The target is a SufE family protein, with this sequence: MTVEAPSSTIEEVIADLEEGFSLFDDWEDRYRYLMDMGRELPVLTPEEKVEANLVPGCQSRVWFVPTRDGDRLFFRINSDAAIVQGLMALVLRVFNGRTAEEIREADPNFLQRLGLGEHISLSRRNGVASVLARIQAAARG

The starting nanobody, numbered sequentially rather than by an antibody scheme: QLQLVESGGGLVQAGGSMRLSCAASRNVDFPVVGWHRQAPGKQRELVAKIYRGEPSYADSVKGRFTISRDNTKNTVYLQMNSLKVEDTAVYYCAAVLASTFTAYWGQGTQVTVSS

Here is the predicted structure of the unmutated complex.
Amino acid sequence: MTVEAPSSTIEEVIADLEEGFSLFDDWEDRYRYLMDMGRELPVLTPEEKVEANLVPGCQSRVWFVPTRDGDRLFFRINSDAAIVQGLMALVLRVFNGRTAEEIREADPNFLQRLGLGEHISLSRRNGVASVLARIQAAARG
Amino acid sequence: QLQLVESGGGLVQAGGSMRLSCAASRNVDFPVVGWHRQAPGKQRELVAKIYRGEPSYADSVKGRFTISRDNTKNTVYLQMNSLKVEDTAVYYCAAVLASTFTAYWGQGTQVTVSS
Repeated sequence: MTVEAPSSTIEEVIADLEEGFSLFDDWEDRYRYLMDMGRELPVLTPEEKVEANLVPGCQSRVWFVPTRDGDRLFFRINSDAAIVQGLMALVLRVFNGRTAEEIREADPNFLQRLGLGEHISLSRRNGVASVLARIQAAARG
Repeated sequence: QLQLVESGGGLVQAGGSMRLSCAASRNVDFPVVGWHRQAPGKQRELVAKIYRGEPSYADSVKGRFTISRDNTKNTVYLQMNSLKVEDTAVYYCAAVLASTFTAYWGQGTQVTVSS
């Protein structure tokens, strides 16, 4: 993961993700593709994988470490569940390195646009919603 | 910049055969590569893909089309046999780059099947 500003807008990234998932015609392959994305996330350090960084209310463990560099926000996220790790890779692809304004303007339903909303369990969707809320909260303050 | 370039399209009579090629401009890891097509007035549809070495096909082309990959040439092929008029479309090569998970598309090659 770089600390540089993204070269694409949030909407361009979501469109690119839509096109990537379009290469798959069934949900088993889309699910595996999502987990492949998760396997490429940088691994958090033991100092980051602590209770203080856990996102409350998630069925699996999700560690969330926000930082700020100037007017841009950066996030380091891991989960101990492969599918959740994949979902966090999508979230990071969209939000990492964005300004507060960019984060506030983002489509809150981008998972639905990727065709993932109806195929991911309620508990997984709620976990993603909790992480998105923390990202939005970091953008406010 | 990574580019995908299709070749091999053209005009063919129904019942004929054609082979499409898609060459990548760099030797990079693609967890998935495939072919889509778009007929006039229709949405783009997946025709064939290779995901982690395993080929799969749309029902409409099973038994007639074969996808293959030559990693030494960074090239993906689509062998199309027993062509039908309804196979007429622009055929697009597509791939996902492993390092960024960005989809790349070729410019397309026209396949026209005459009766």

All structures and outcomes here are computed rather than measured, so real binding may differ.

## Mutant 1: V32T + K49D

Problem: The binder's V32, in CDR1, rests against target L23 and F24. Its K49, in CDR2, touches target F24 and forms salt bridges with D25 and D29. What does V32T + K49D do to binding?

Solution: Predicted binding is greatly reduced, and the starting design remains the current lead. No reliable pose emerges, but aspartate probably turns attraction to an acidic patch into repulsion. The more polar threonine may also contribute.

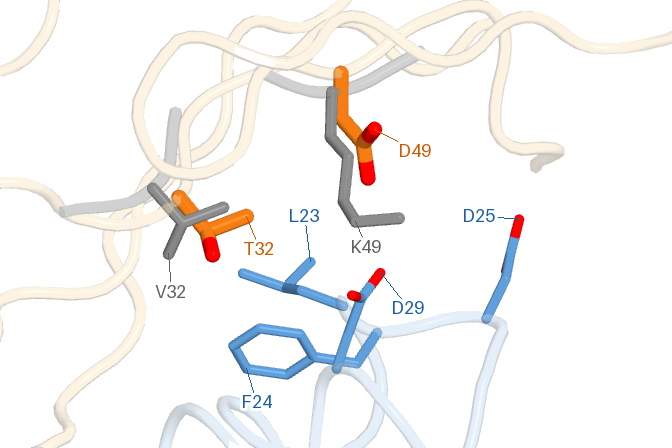
V32T + K49D near target L23, F24, D25 and D29, with old side chains gray, new ones orange and target residues blue. Only one of the repeated predictions is pictured each time, with dashes for its possible hydrogen bonds; the text counts only contacts that most of the models share.

## Mutant 2: V32Y + F101D

Problem: Binder V32 meets target L23 and F24, while F101, in CDR3, lies against target Y33, D36, M37 and E40. Is V32Y + F101D favourable?

Solution: It is predicted to be strongly unfavourable and is dropped. The binder cannot be placed with confidence. Aspartate may be repelled by the target's acids, and tyrosine may crowd the space valine fills.

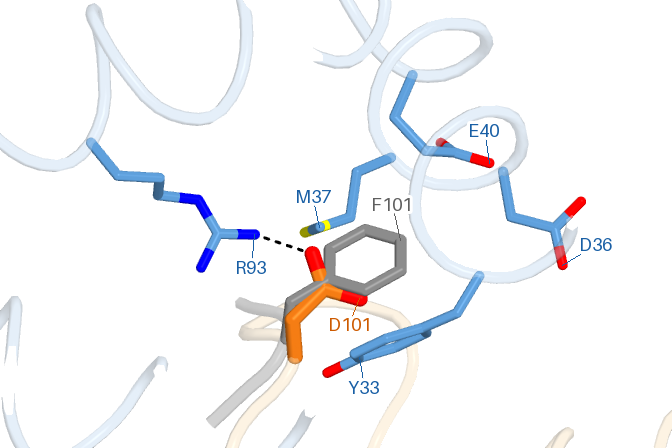
F101D with target Y33, D36, M37, E40 and R93.

## Mutant 3: T102H + A103V

Problem: In CDR3, T102 hydrogen-bonds to target R93, and A103 touches target E19. How does affinity respond to T102H + A103V?

Solution: Predicted affinity rises, making this the current lead. H102 rests on target D16 and hydrogen-bonds to it, while V103 reaches target L23 as well as E19. Together these may outweigh losses elsewhere, including the bond from framework H36 to the backbone of target S22.

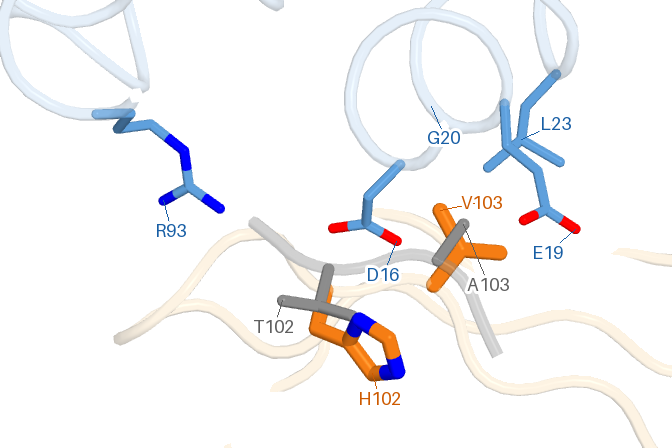
T102H + A103V with target D16, E19, L23 and R93.

## Mutant 4: F101L + H102N

Problem: Binder F101 covers the target helix around Y33 and M37, and H102 bonds to target D16. What does F101L + H102N mean for binding?

Solution: Modelled binding drops sharply, so the current lead stays. There is no trustworthy pose to explain why, though the smaller side chains may cover less surface than the rings they replace.

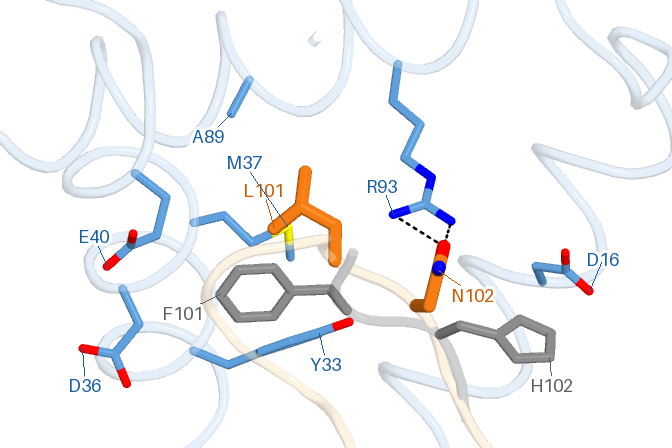
F101L + H102N with target D16, Y33, M37 and R93.

## Mutant 5: K49M + Y51W

Problem: In CDR2, K49 pairs with target D29. Nearby Y51 nestles among target F24, D29, R32 and Y33, hydrogen-bonding to D36 and the helix backbone. Does K49M + Y51W help or hurt?

Solution: It is predicted to hurt and is set aside. M49 retains contact with target F24 but loses the salt bridge. W51 still bonds to target D36, but not to the backbone at R32 and Y33. Either polar loss could be responsible.

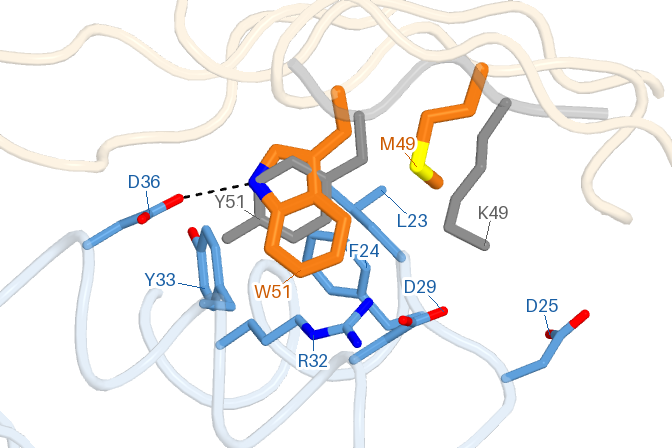
K49M + Y51W with target F24, D29, R32, Y33 and D36.

## Mutant 6: F101V + V103H

Problem: Binder F101 spans target Y33, D36, M37 and E40, while V103 touches target E19 and L23. Where does F101V + V103H take affinity?

Solution: Predicted affinity falls steeply, leaving the current lead in place. No dependable pose is found. Valine may be too short to replace the aromatic ring, and histidine may fit poorly at 103.

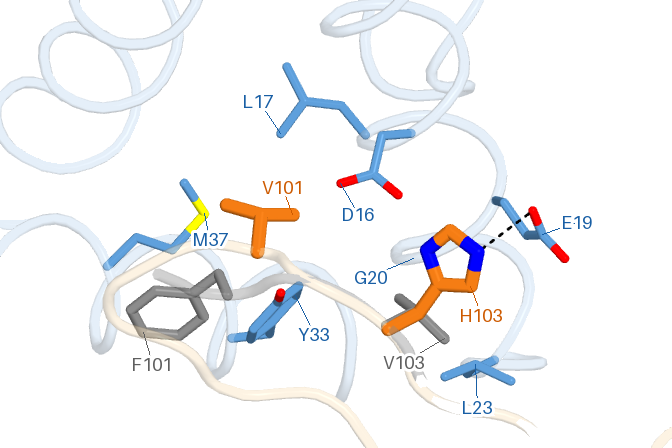
F101V + V103H with target E19, L23, Y33 and M37.

## Mutant 7: F101L + V103G

Problem: The same CDR3 pair changes again: F101, by target Y33 and M37, and V103, by target E19 and L23. How does F101L + V103G affect binding?

Solution: Computed binding is much weaker, and neither substitution is kept. L101 contacts target L17, Y33, M37 and R93 but leaves D36 and E40, while G103 only grazes target E19. Altered packing and a more flexible loop are both plausible causes.

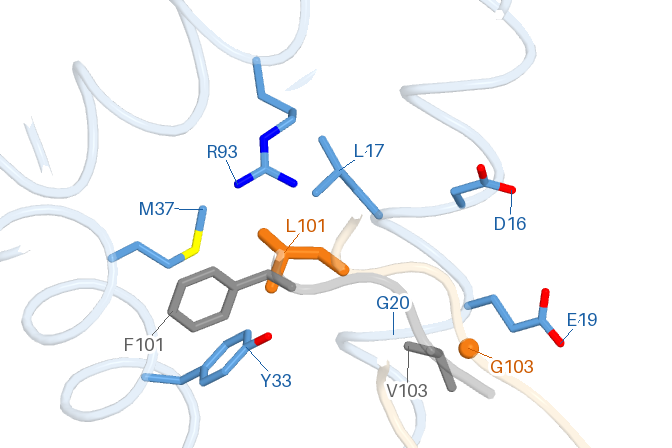
F101L + V103G with target L17, E19, Y33, M37 and R93.

## Mutant 8: R52K + E54R

Problem: In CDR2, R52 forms a salt bridge with target D36, and E54 forms one with target R32. Is R52K + E54R favourable?

Solution: The prediction is unfavourable, so the current lead stands. K52 keeps the bridge to target D36 but sits near R39. R54 pairs with target D29, yet now faces a like charge in R32. Repulsion from these target arginines may outweigh the new pairing.

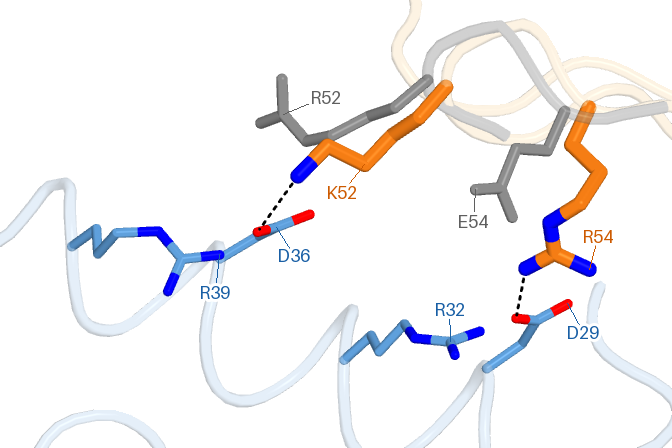
R52K + E54R with target D29, R32, D36 and R39.

## Mutant 9: P31K

Problem: P31, in CDR1, has no consistent contact with the target. What happens to affinity with P31K?

Solution: Predicted affinity rises, and P31K joins the current lead. The lysine lies against target Y33 and D36 and forms a salt bridge with D36. This lone substitution probably works by bringing a positive charge within reach of the helix's acidic face.

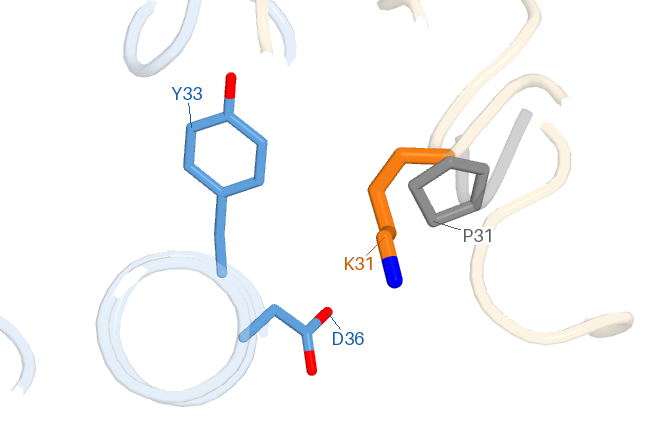
P31K with target Y33 and D36.

## Mutant 10: F101G

Problem: Binder F101 now touches target R93 as well as Y33, D36, M37 and E40. What is the consequence of F101G for binding?

Solution: Predicted binding is greatly reduced, so phenylalanine stays. Glycine merely brushes target D16, Y33 and R93, and binder K31 switches from target D36 to E40. With only one substitution, the loss traces to position 101, whose ring likely anchors CDR3.

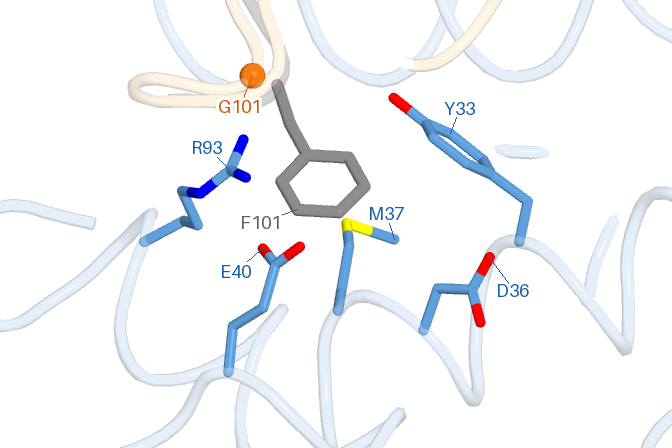
F101G with target Y33, D36, M37, E40 and R93.

## Mutant 11: A98S

Problem: A98, in CDR3, makes no lasting contact with the target. Is A98S favourable or unfavourable?

Solution: Neither; it looks about neutral in the prediction and is not adopted. Serine also finds no steady partner, so its hydroxyl probably adds little.

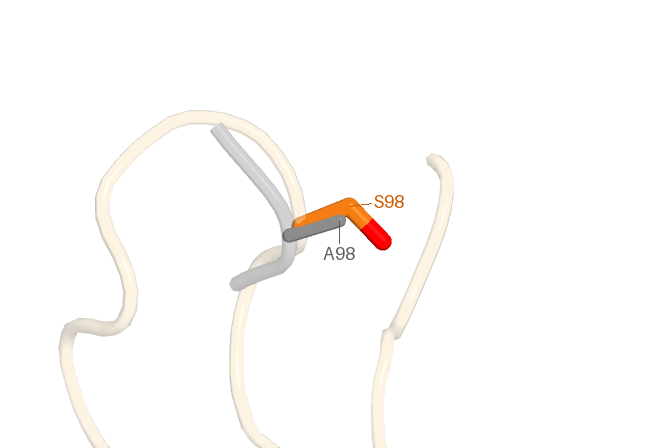
A98S, with no target residue close enough to draw.

## Mutant 12: H102T

Problem: Binder H102 leans on target D16 and hydrogen-bonds to it. How does affinity change when H102T restores the starting residue?

Solution: Predicted affinity holds roughly steady, and the current lead keeps histidine. Threonine has no persistent target contact, so the histidine's bond seems dispensable. This hints that A103V mattered more in mutant 3, although the background has since changed.

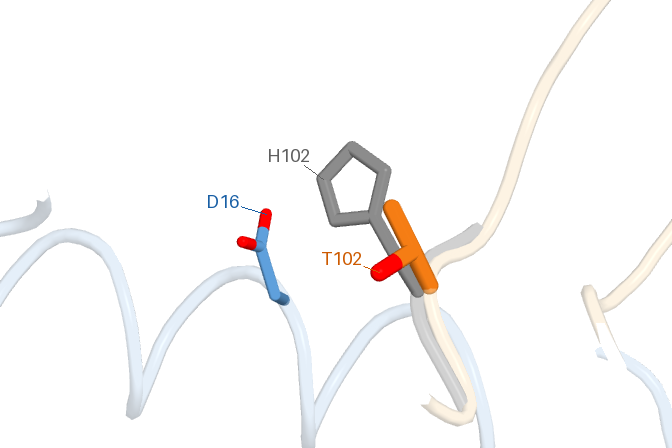
H102T with target D16.

## Mutant 13: K31T + V96I

Problem: Binder K31 bridges to target D36, and both it and CDR3's V96 touch target Y33. What does K31T + V96I do to binding?

Solution: Binding is predicted to weaken, and the pair is discarded. I96 reaches target G20, L23, F24 and Y33, but T31 only skims target Y33 and D36. The lost salt bridge may outweigh the extra packing, though isoleucine could carry its own cost.

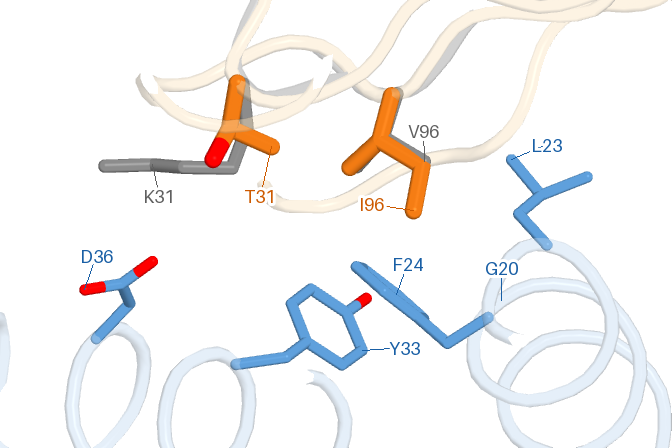
K31T + V96I with target G20, L23, F24, Y33 and D36.

## Mutant 14: F101Y + V103A

Problem: Binder F101 sits among target Y33, D36, M37, E40 and R93, while V103 now touches only target E19. Does F101Y + V103A help or hurt?

Solution: It is predicted to help and becomes the current lead. Y101 preserves most of the ring's contacts and hydrogen-bonds to target E40. A103 still touches target E19 and adds a backbone hydrogen bond with D16. Elsewhere, binder K31 gains a bridge to target E40, and binder H36 regains its bond to target S22. These polar links probably help, but neither substitution can take sole credit.

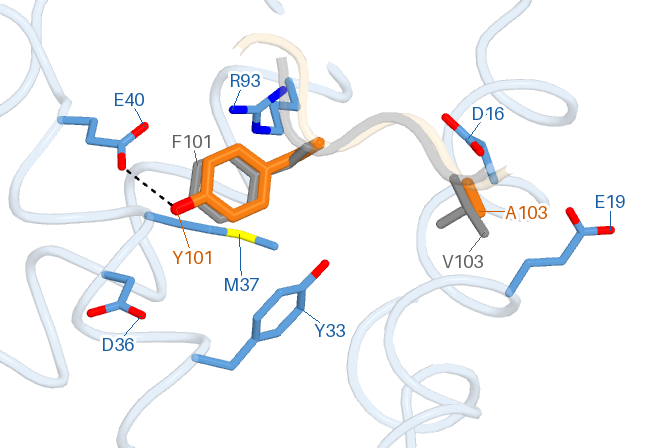
F101Y + V103A with target D16, E19, Y33, M37, E40 and R93.

## Mutant 15: R52G + T100R

Problem: Binder R52 pairs with target D36 despite lying near the positive R32 and R39. In CDR3, T100 makes a backbone hydrogen bond with target R93. How does affinity respond to R52G + T100R?

Solution: Predicted affinity falls sharply, and the current lead is unchanged. G52 hardly reaches target R32, and R100 has no stable partner. Losing the salt bridge and backbone bond likely costs more than any relief from repulsion.

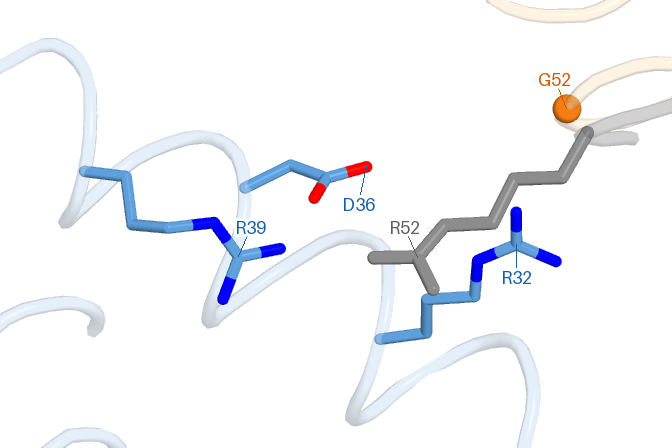
R52G with target R32, D36 and R39.

## What the predictions favour

The best design is mutant 14, which carries P31K + F101Y + T102H relative to the start. It is predicted to bind far better than the starting nanobody, with a confidently modelled interface.

Its sequence: QLQLVESGGGLVQAGGSMRLSCAASRNVDFKVVGWHRQAPGKQRELVAKIYRGEPSYADSVKGRFTISRDNTKNTVYLQMNSLKVEDTAVYYCAAVLASTYHAYWGQGTQVTVSS

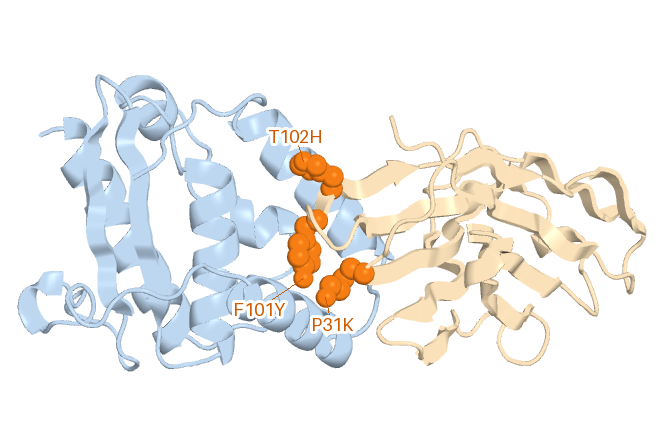
The whole final complex, with the target pale blue, the binder pale orange and side chains that differ from the start as orange spheres.

The predictions favour an aromatic ring at binder position 101, lying against target Y33 and M37, where tyrosine can also bond to E40. Every mutant lacking that ring fares far worse, although only glycine is tested alone.

They also favour positive side chains facing the target's acids: K31 by target D36 and E40, K49 by target D26 and D29, and R52 by target D36. Of these, only K31's benefit is isolated. Binder Y51 combines packing with hydrogen bonds to the helix, while V32 and framework H36 and L46 cover the hydrophobic patch at target L23 and F24. Small nonpolar alanine or valine suits binder position 103, near target E19. Serine at 98 and threonine at 102 make little predicted difference.

The paired substitutions suggest, less firmly, what to avoid: an acid at binder position 49 or 101, a positive charge at 54 beside target R32, glycine in place of a contacting side chain, and trading salt bridges for hydrophobic bulk.